Engineer: The target is a copper chaperone from an Armatimonadota bacterium, possibly only one domain of it. The binder is a nanobody. Both are numbered sequentially along the chain shown, not by an antibody scheme.
Target sequence: MAVVVFDVPGVRYWSDRDRVERALLDLGAQPEVDVLAPEHRVIVRYDPRRVTAAELAARLVGAGYPPASMAVEGEAVR
Starting binder sequence: QVQLVETGGGLVQPGGSLRLSCTASGFTSSIYFMTWYRQAPGKQRELVAVIFVSTGTTNYTDSVRGRFTISRDNTKNMVYLQMNSLKPEDTAVYYCNVNGADSWGQGTQVTVSS
How does the starting design sit?

Analyst: In the model, the binder's CDR1 and CDR2 do most of the work. Tyr32 and Phe33 lie against a helix of the target, around Ala57, Ala58 and Val61, with Tyr32 also touching the target's Pro66. Phe52 covers the target's Pro67, Ala68, Ser69 and Met70, a loop running into a strand. Around it, Val50 touches Met70, Thr57 touches Ser69, and the side chains of Thr55 and Asn59 hydrogen-bond to the backbone of Ala68 and Met70. Framework Leu47 rests on Ala54. All of this is modelled: whether a change helps or hurts binding is a computational forecast too, and no experiment has checked it.

Engineer: Take CDR1 first. What does candidate p.Phe33Val do?

Analyst: It is predicted to be strongly deleterious, so the parent sequence stays. Phe33 covers the target's Ala57, Ala58 and Val61. With valine there, the model no longer settles on a reliable placement. Valine is also nonpolar, so the likely problem is lost size and aromatic surface.

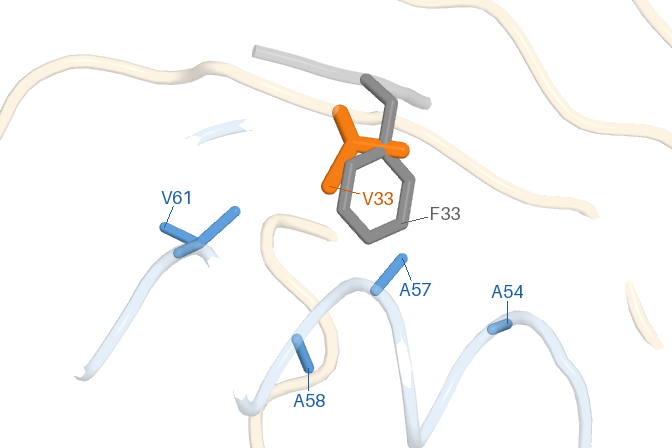
Close-up of p.Phe33Val, with the old side chain in gray, the new one in orange and the target's Ala54, Ala57, Ala58 and Val61 in blue. In every panel, a dashed line is a polar contact in that particular model; only those that persist from model to model count as bonds in the text.

Engineer: Next, a CDR2 pair: p.Val50Ile with p.Phe52Ser.

Analyst: The pair falls far behind in the prediction and is dropped. Val50 touches the target's Met70, while Phe52 spans Pro67 to Met70. Neither replacement has a dependable modelled position. Serine is small and polar, a poor substitute for a ring on a largely nonpolar patch, but the two mutations cannot be separated here.

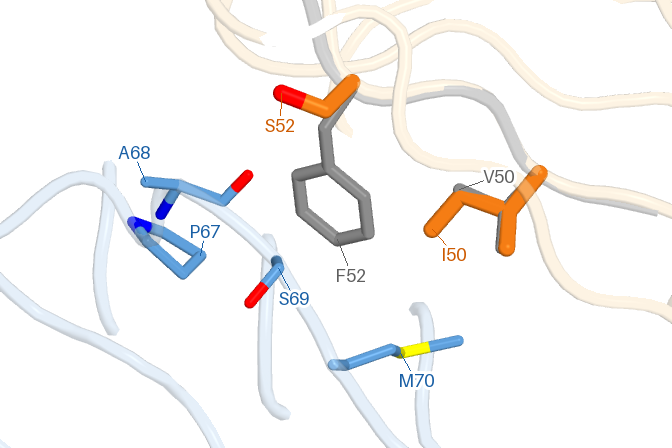
Close-up of p.Val50Ile and p.Phe52Ser laid onto the earlier pose, with the target's Pro67, Ala68, Ser69 and Met70.

Engineer: Back to position 33, keeping the ring this time: p.Phe33Tyr?

Analyst: Predicted binding is weaker, though this is a plain loss rather than a large one. The parent sequence keeps Phe33 against the target's Ala57, Ala58 and Val61. Tyrosine adds only a hydroxyl, yet the pose becomes uncertain. Perhaps that polar group is unwelcome beside such nonpolar side chains.

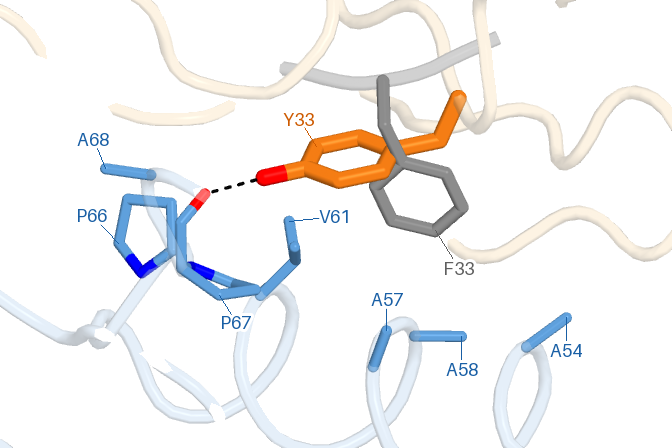
Close-up of p.Phe33Tyr, with the target's Ala54, Ala57, Ala58, Val61, Pro66, Pro67 and Ala68.

Engineer: What about CDR3, with p.Asn99Phe?

Analyst: This candidate underperforms in silico by a wide margin, and Asn99 is retained. That asparagine only grazes the target's Ala58 and Val61. Phenylalanine would suit a nonpolar surface in principle, but the model finds no firm arrangement for it. Its bulk may be too much for this spot.

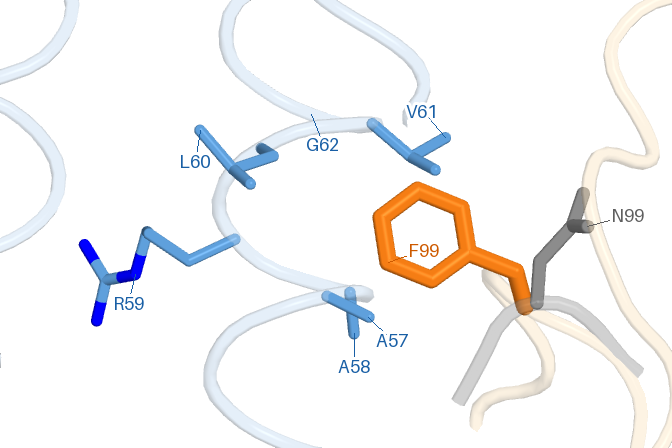
Close-up of p.Asn99Phe laid onto the earlier pose, with the target's Ala57, Ala58, Arg59, Leu60, Val61 and Gly62.

Engineer: And p.Phe52Ala, on its own?

Analyst: It is greatly inferior by the score, and the parent sequence is unchanged. Phe52 lies across the target's Pro67, Ala68, Ser69 and Met70. Alanine is nonpolar but far smaller, and the predicted complex loses its definition. With a single mutation, the result points directly at position 52: the bulk of the side chain seems to matter.

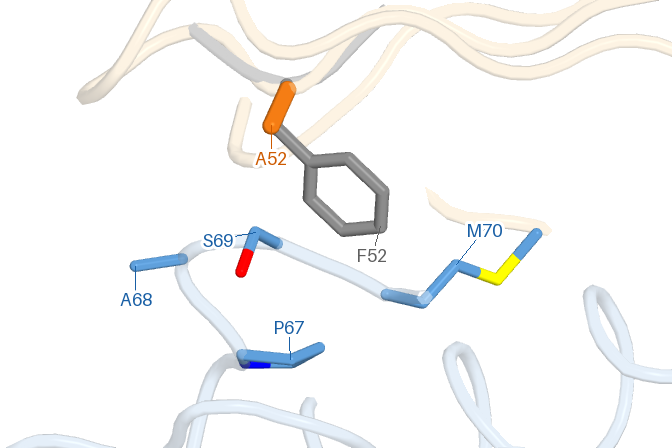
Close-up of p.Phe52Ala laid onto the earlier pose, with the target's Pro67, Ala68, Ser69 and Met70.

Engineer: Two residues along in CDR2, how does p.Ser54Pro fare?

Analyst: Badly: predicted binding is much weaker, so Ser54 remains. It makes only slight contact with the target's Ala68, so lost contact hardly explains the size of the drop. Proline restricts the backbone, which may disturb the loop that carries Phe52. The modelled placement is no longer trustworthy.

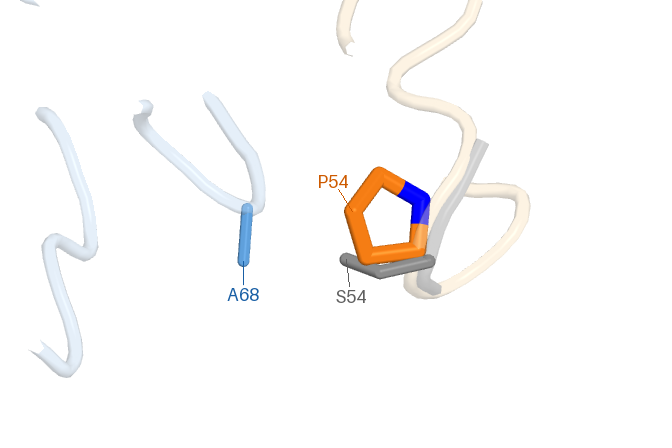
Close-up of p.Ser54Pro laid onto the earlier pose, with the target's Ala68.

Engineer: Now another CDR2 pair, p.Phe52Arg and p.Thr57Ile.

Analyst: Together they are predicted to be strongly deleterious and are not carried forward. Phe52 covers the target's Pro67 to Met70, and Thr57 touches Ser69. Neither new side chain can be placed with confidence. A charged arginine is a poor match for that mostly nonpolar patch, though the isoleucine may contribute to the loss.

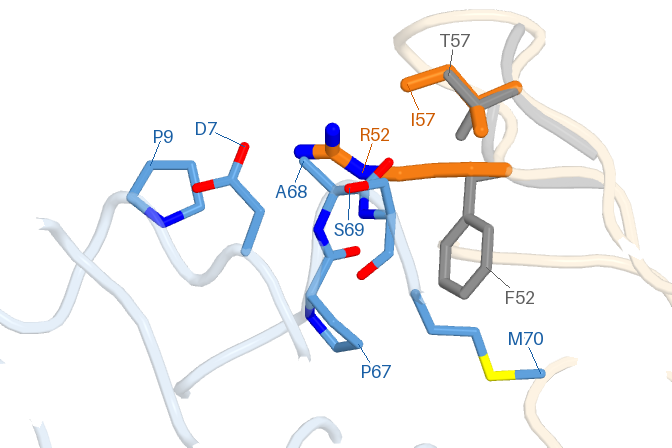
Close-up of p.Phe52Arg and p.Thr57Ile laid onto the earlier pose, with the target's Asp7, Pro9, Pro67, Ala68, Ser69 and Met70.

Engineer: In CDR1, what if both aromatics change, p.Tyr32His with p.Phe33Ser?

Analyst: The double mutant comes out far behind in the prediction, and the parent sequence holds. Tyr32 touches the target's Val61 and Pro66; Phe33 touches Ala57, Ala58 and Val61. Both replacements are smaller and more polar than suits this nonpolar helix face, and the model cannot fix the binder in place. The share of each mutation is unknown.

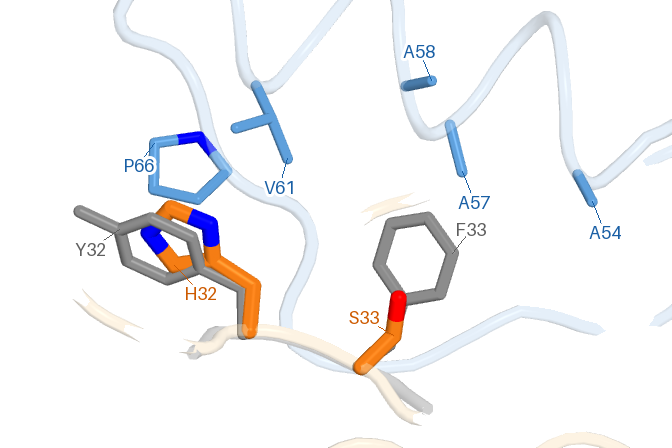
Close-up of p.Tyr32His and p.Phe33Ser laid onto the earlier pose, with the target's Ala54, Ala57, Ala58, Val61 and Pro66.

Engineer: Consider a smaller step in CDR2: p.Thr57Ser.

Analyst: This one is predicted to be beneficial, and it joins the parent sequence. Thr57 touches the target's Ser69, and Ser57 touches it too, so the listed contacts do not account for the gain. Serine keeps the hydroxyl and sheds a methyl group; possibly the slimmer side chain fits more easily.

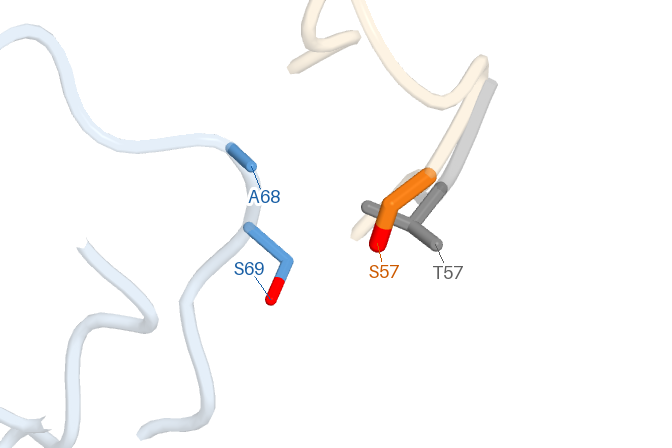
Close-up of p.Thr57Ser, with the target's Ala68 and Ser69.

Engineer: With Ser57 in place, what follows from p.Phe52Tyr plus p.Thr55Arg?

Analyst: A large predicted loss, so neither is kept. Phe52 covers the target's Pro67 to Met70, and the side chain of Thr55 hydrogen-bonds to the backbone of Ala68. Neither Tyr52 nor Arg55 gets a credible modelled position. Long, charged arginine is a drastic replacement for compact threonine, but the tyrosine could equally be at fault.

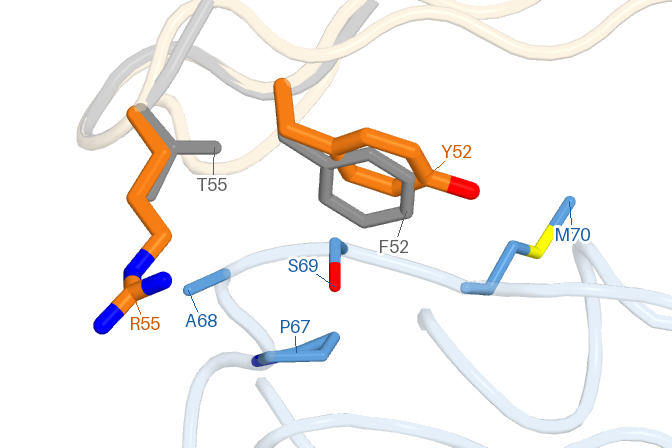
Close-up of p.Phe52Tyr and p.Thr55Arg laid onto the earlier pose, with the target's Pro67, Ala68, Ser69 and Met70.

Engineer: Can position 33 take a charge, as in p.Phe33Glu?

Analyst: Not by this forecast: the candidate is far inferior by the score. Phe33 sits on the target's Ala57, Ala58 and Val61, none of which offers a charged side chain to pair with glutamate. Burying a negative charge there is probably costly, and the interface is no longer confidently modelled.

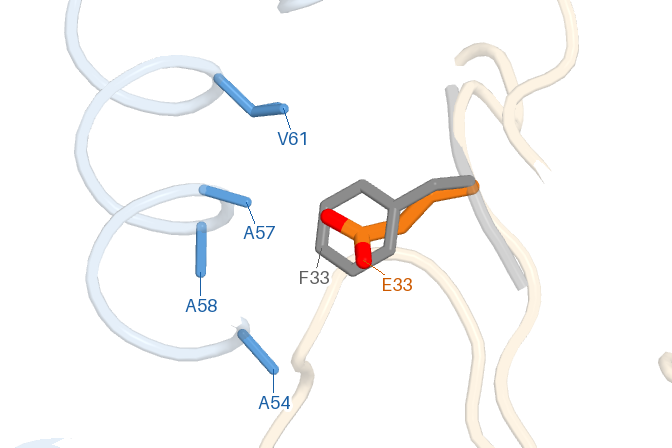
Close-up of p.Phe33Glu laid onto the earlier pose, with the target's Ala54, Ala57, Ala58 and Val61.

Engineer: How about one mutation in each loop, p.Tyr32His and p.Phe52Leu?

Analyst: The combination is predicted to be strongly deleterious, and the parent sequence stands. Tyr32 contacts the target's Val61 and Pro66, and Phe52 contacts Pro67 to Met70. Leucine stays nonpolar but gives up the ring, while histidine is smaller and more polar than tyrosine. Either could be why the pose becomes unreliable.

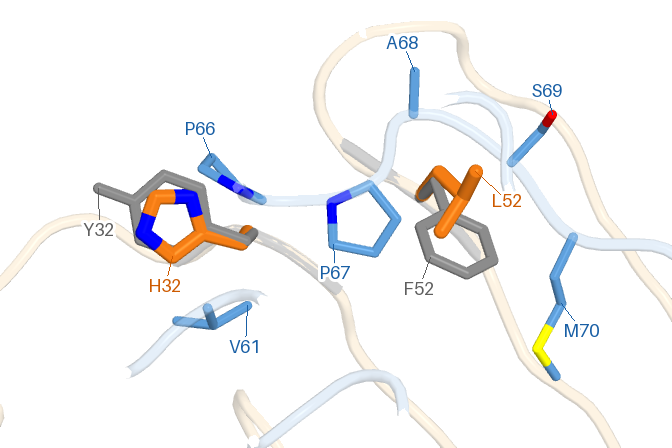
Close-up of p.Tyr32His and p.Phe52Leu laid onto the earlier pose, with the target's Val61, Pro66, Pro67, Ala68, Ser69 and Met70.

Engineer: In CDR3, what does p.Gly100Asn change?

Analyst: It outperforms the parent sequence in silico by a large margin and is carried forward. Gly100 merely brushes the target's Ala58. Asn100 instead lies against Ala54, and the binder's Phe33 now reaches Ala54 as well. The likely benefit is a side chain where glycine has none, filling space beside the helix.

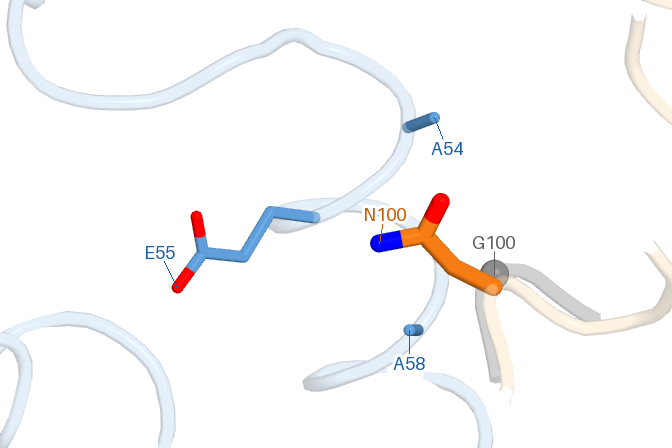
Close-up of p.Gly100Asn, with the target's Ala54, Glu55 and Ala58.

Engineer: On that new parent sequence, try p.Asn59Leu at the edge of CDR2.

Analyst: Predicted binding is much weaker, and Asn59 stays. Its side chain hydrogen-bonds to the backbone of the target's Met70. Leu59 loses that bond yet touches Phe6, Pro67, Ser69 and Met70, so more contact does not mean a better result. The whole pose shifts, which suggests that leucine's new contacts come at the expense of the earlier fit.

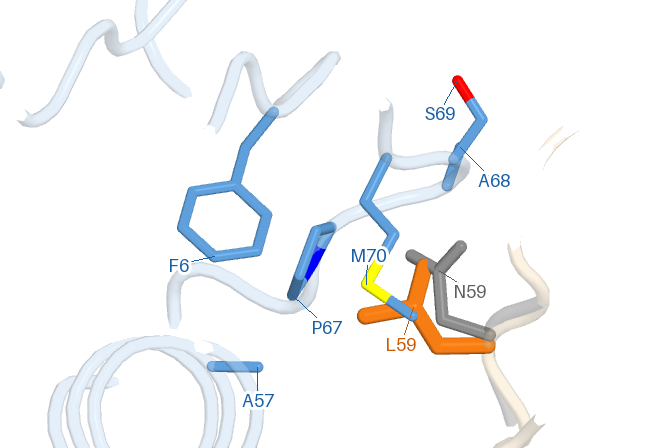
Close-up of p.Asn59Leu, with the old binder laid onto the new pose and the target's Phe6, Ala57, Pro67, Ala68, Ser69 and Met70.

Engineer: And a polar but uncharged option at 52, p.Phe52Gln?

Analyst: It comes out far behind in the prediction and is set aside. Phe52 rests on the target's Pro67, Ala68, Ser69 and Met70. Glutamine has some length but is polar and lacks a ring, probably a poor trade on this patch. No definite binding arrangement emerges.

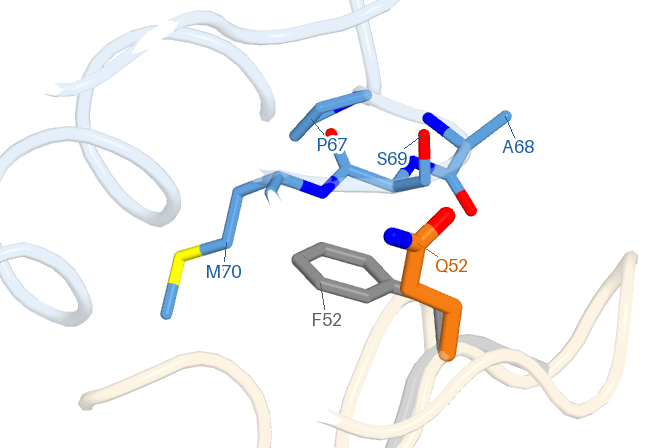
Close-up of p.Phe52Gln laid onto the earlier pose, with the target's Pro67, Ala68, Ser69 and Met70.

Engineer: Does p.Phe33Ala behave any differently now that Asn100 is present?

Analyst: No, it is predicted to be strongly deleterious. In this parent sequence Phe33 touches the target's Ala54, Ala57, Ala58 and Val61. Alanine is too small to cover that area, the likeliest reason the modelled interface becomes doubtful. Phe33 is kept.

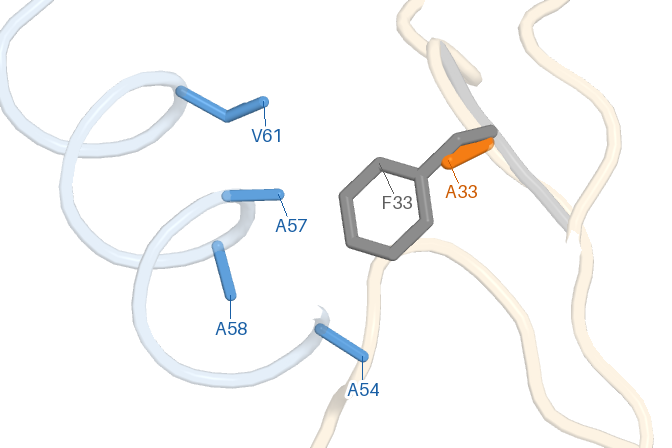
Close-up of p.Phe33Ala laid onto the earlier pose, with the target's Ala54, Ala57, Ala58 and Val61.

Engineer: Next, p.Ser30Lys in CDR1 together with p.Asn59Pro in CDR2.

Analyst: The pair is superior by the score, a plain gain, and both mutations enter the parent sequence. Residue 30 has no lasting contact with the target as either serine or lysine. Pro59 gives up the side-chain hydrogen bond to Met70's backbone but still packs against Met70. Proline's rigidity may help, yet the two effects cannot be told apart.

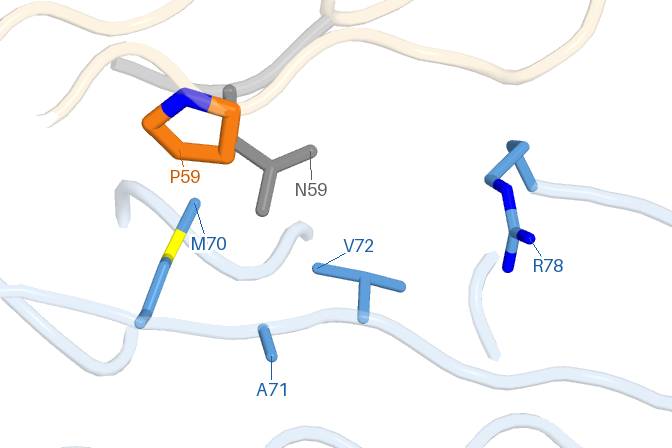
Close-up of p.Asn59Pro, with the target's Met70, Ala71, Val72 and Arg78.

Engineer: Then p.Tyr32Leu with p.Phe52Tyr?

Analyst: Predicted binding drops sharply, so the parent sequence is unchanged. Tyr32 touches the target's Val61 and Pro66, and Phe52 touches Pro67 to Met70. One mutation removes a ring and the other adds a hydroxyl to one. The model cannot place the result securely, and the blame cannot be divided.

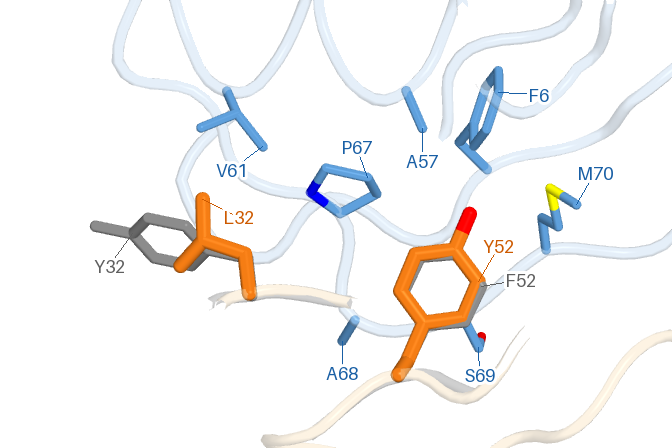
Close-up of p.Tyr32Leu and p.Phe52Tyr laid onto the earlier pose, with the target's Phe6, Ala57, Val61, Pro67, Ala68, Ser69 and Met70.

Engineer: Position 57 is now serine. What does p.Ser57Gly do?

Analyst: It is predicted to be deleterious, a plain loss, and Ser57 remains. Serine touches the target's Ser69; glycine, with no side chain, has no steady contact there. Losing that small contact plausibly explains the result.

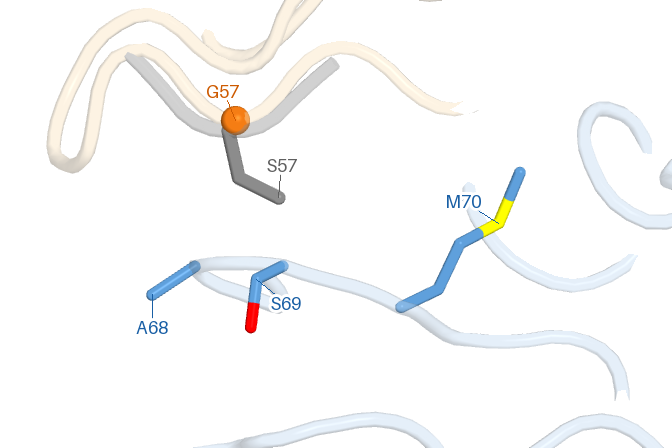
Close-up of p.Ser57Gly, with the target's Ala68, Ser69 and Met70.

Engineer: Which sequence is best overall, then?

Analyst: The parent sequence carrying p.Ser30Lys, p.Thr57Ser, p.Asn59Pro and p.Gly100Asn. It is predicted to be far superior to the starting design, with a confidently modelled interface.
Final binder sequence: QVQLVETGGGLVQPGGSLRLSCTASGFTSKIYFMTWYRQAPGKQRELVAVIFVSTGSTPYTDSVRGRFTISRDNTKNMVYLQMNSLKPEDTAVYYCNVNNADSWGQGTQVTVSS

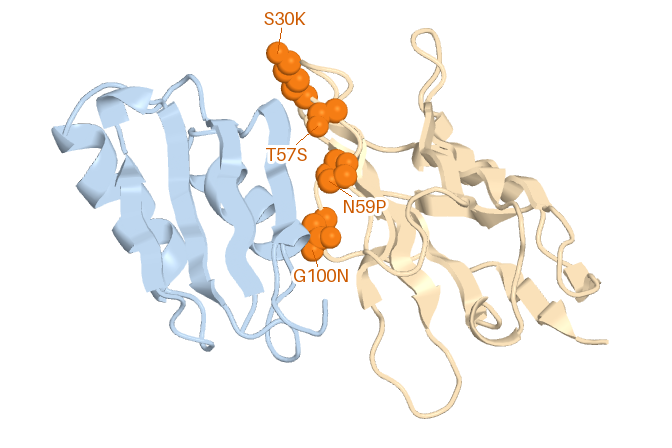
The whole final complex, with the target in pale blue, the binder in pale orange and the side chains that differ from the start as orange spheres.

Engineer: What does this target want from a binder?

Analyst: The predictions favor two aromatic anchors. Position 33 wants phenylalanine against the target's helix: valine, alanine, glutamate and even tyrosine all lose when tried alone. Position 52 also wants phenylalanine, over Pro67 to Met70. Alanine and glutamine fail there alone; serine, arginine, leucine and tyrosine fail only in pairs, so the case against them is less certain. Tyr32 is worth keeping, though its replacements were never tested alone.

Around the anchors, small and well-fitted side chains are favored. Position 57 does best with serine, ahead of both threonine and glycine. Thr55 fits compactly and hydrogen-bonds to Ala68's backbone, but its only replacement came with a second mutation. At position 100, asparagine beside Ala54 is strongly favored over glycine. At 59, proline looks good alongside Lys30, while leucine does not.

What to avoid is polar or charged groups in place of the anchors, bulk at position 99, and proline at 54. Extra contacts are no guarantee either, as Leu59 shows.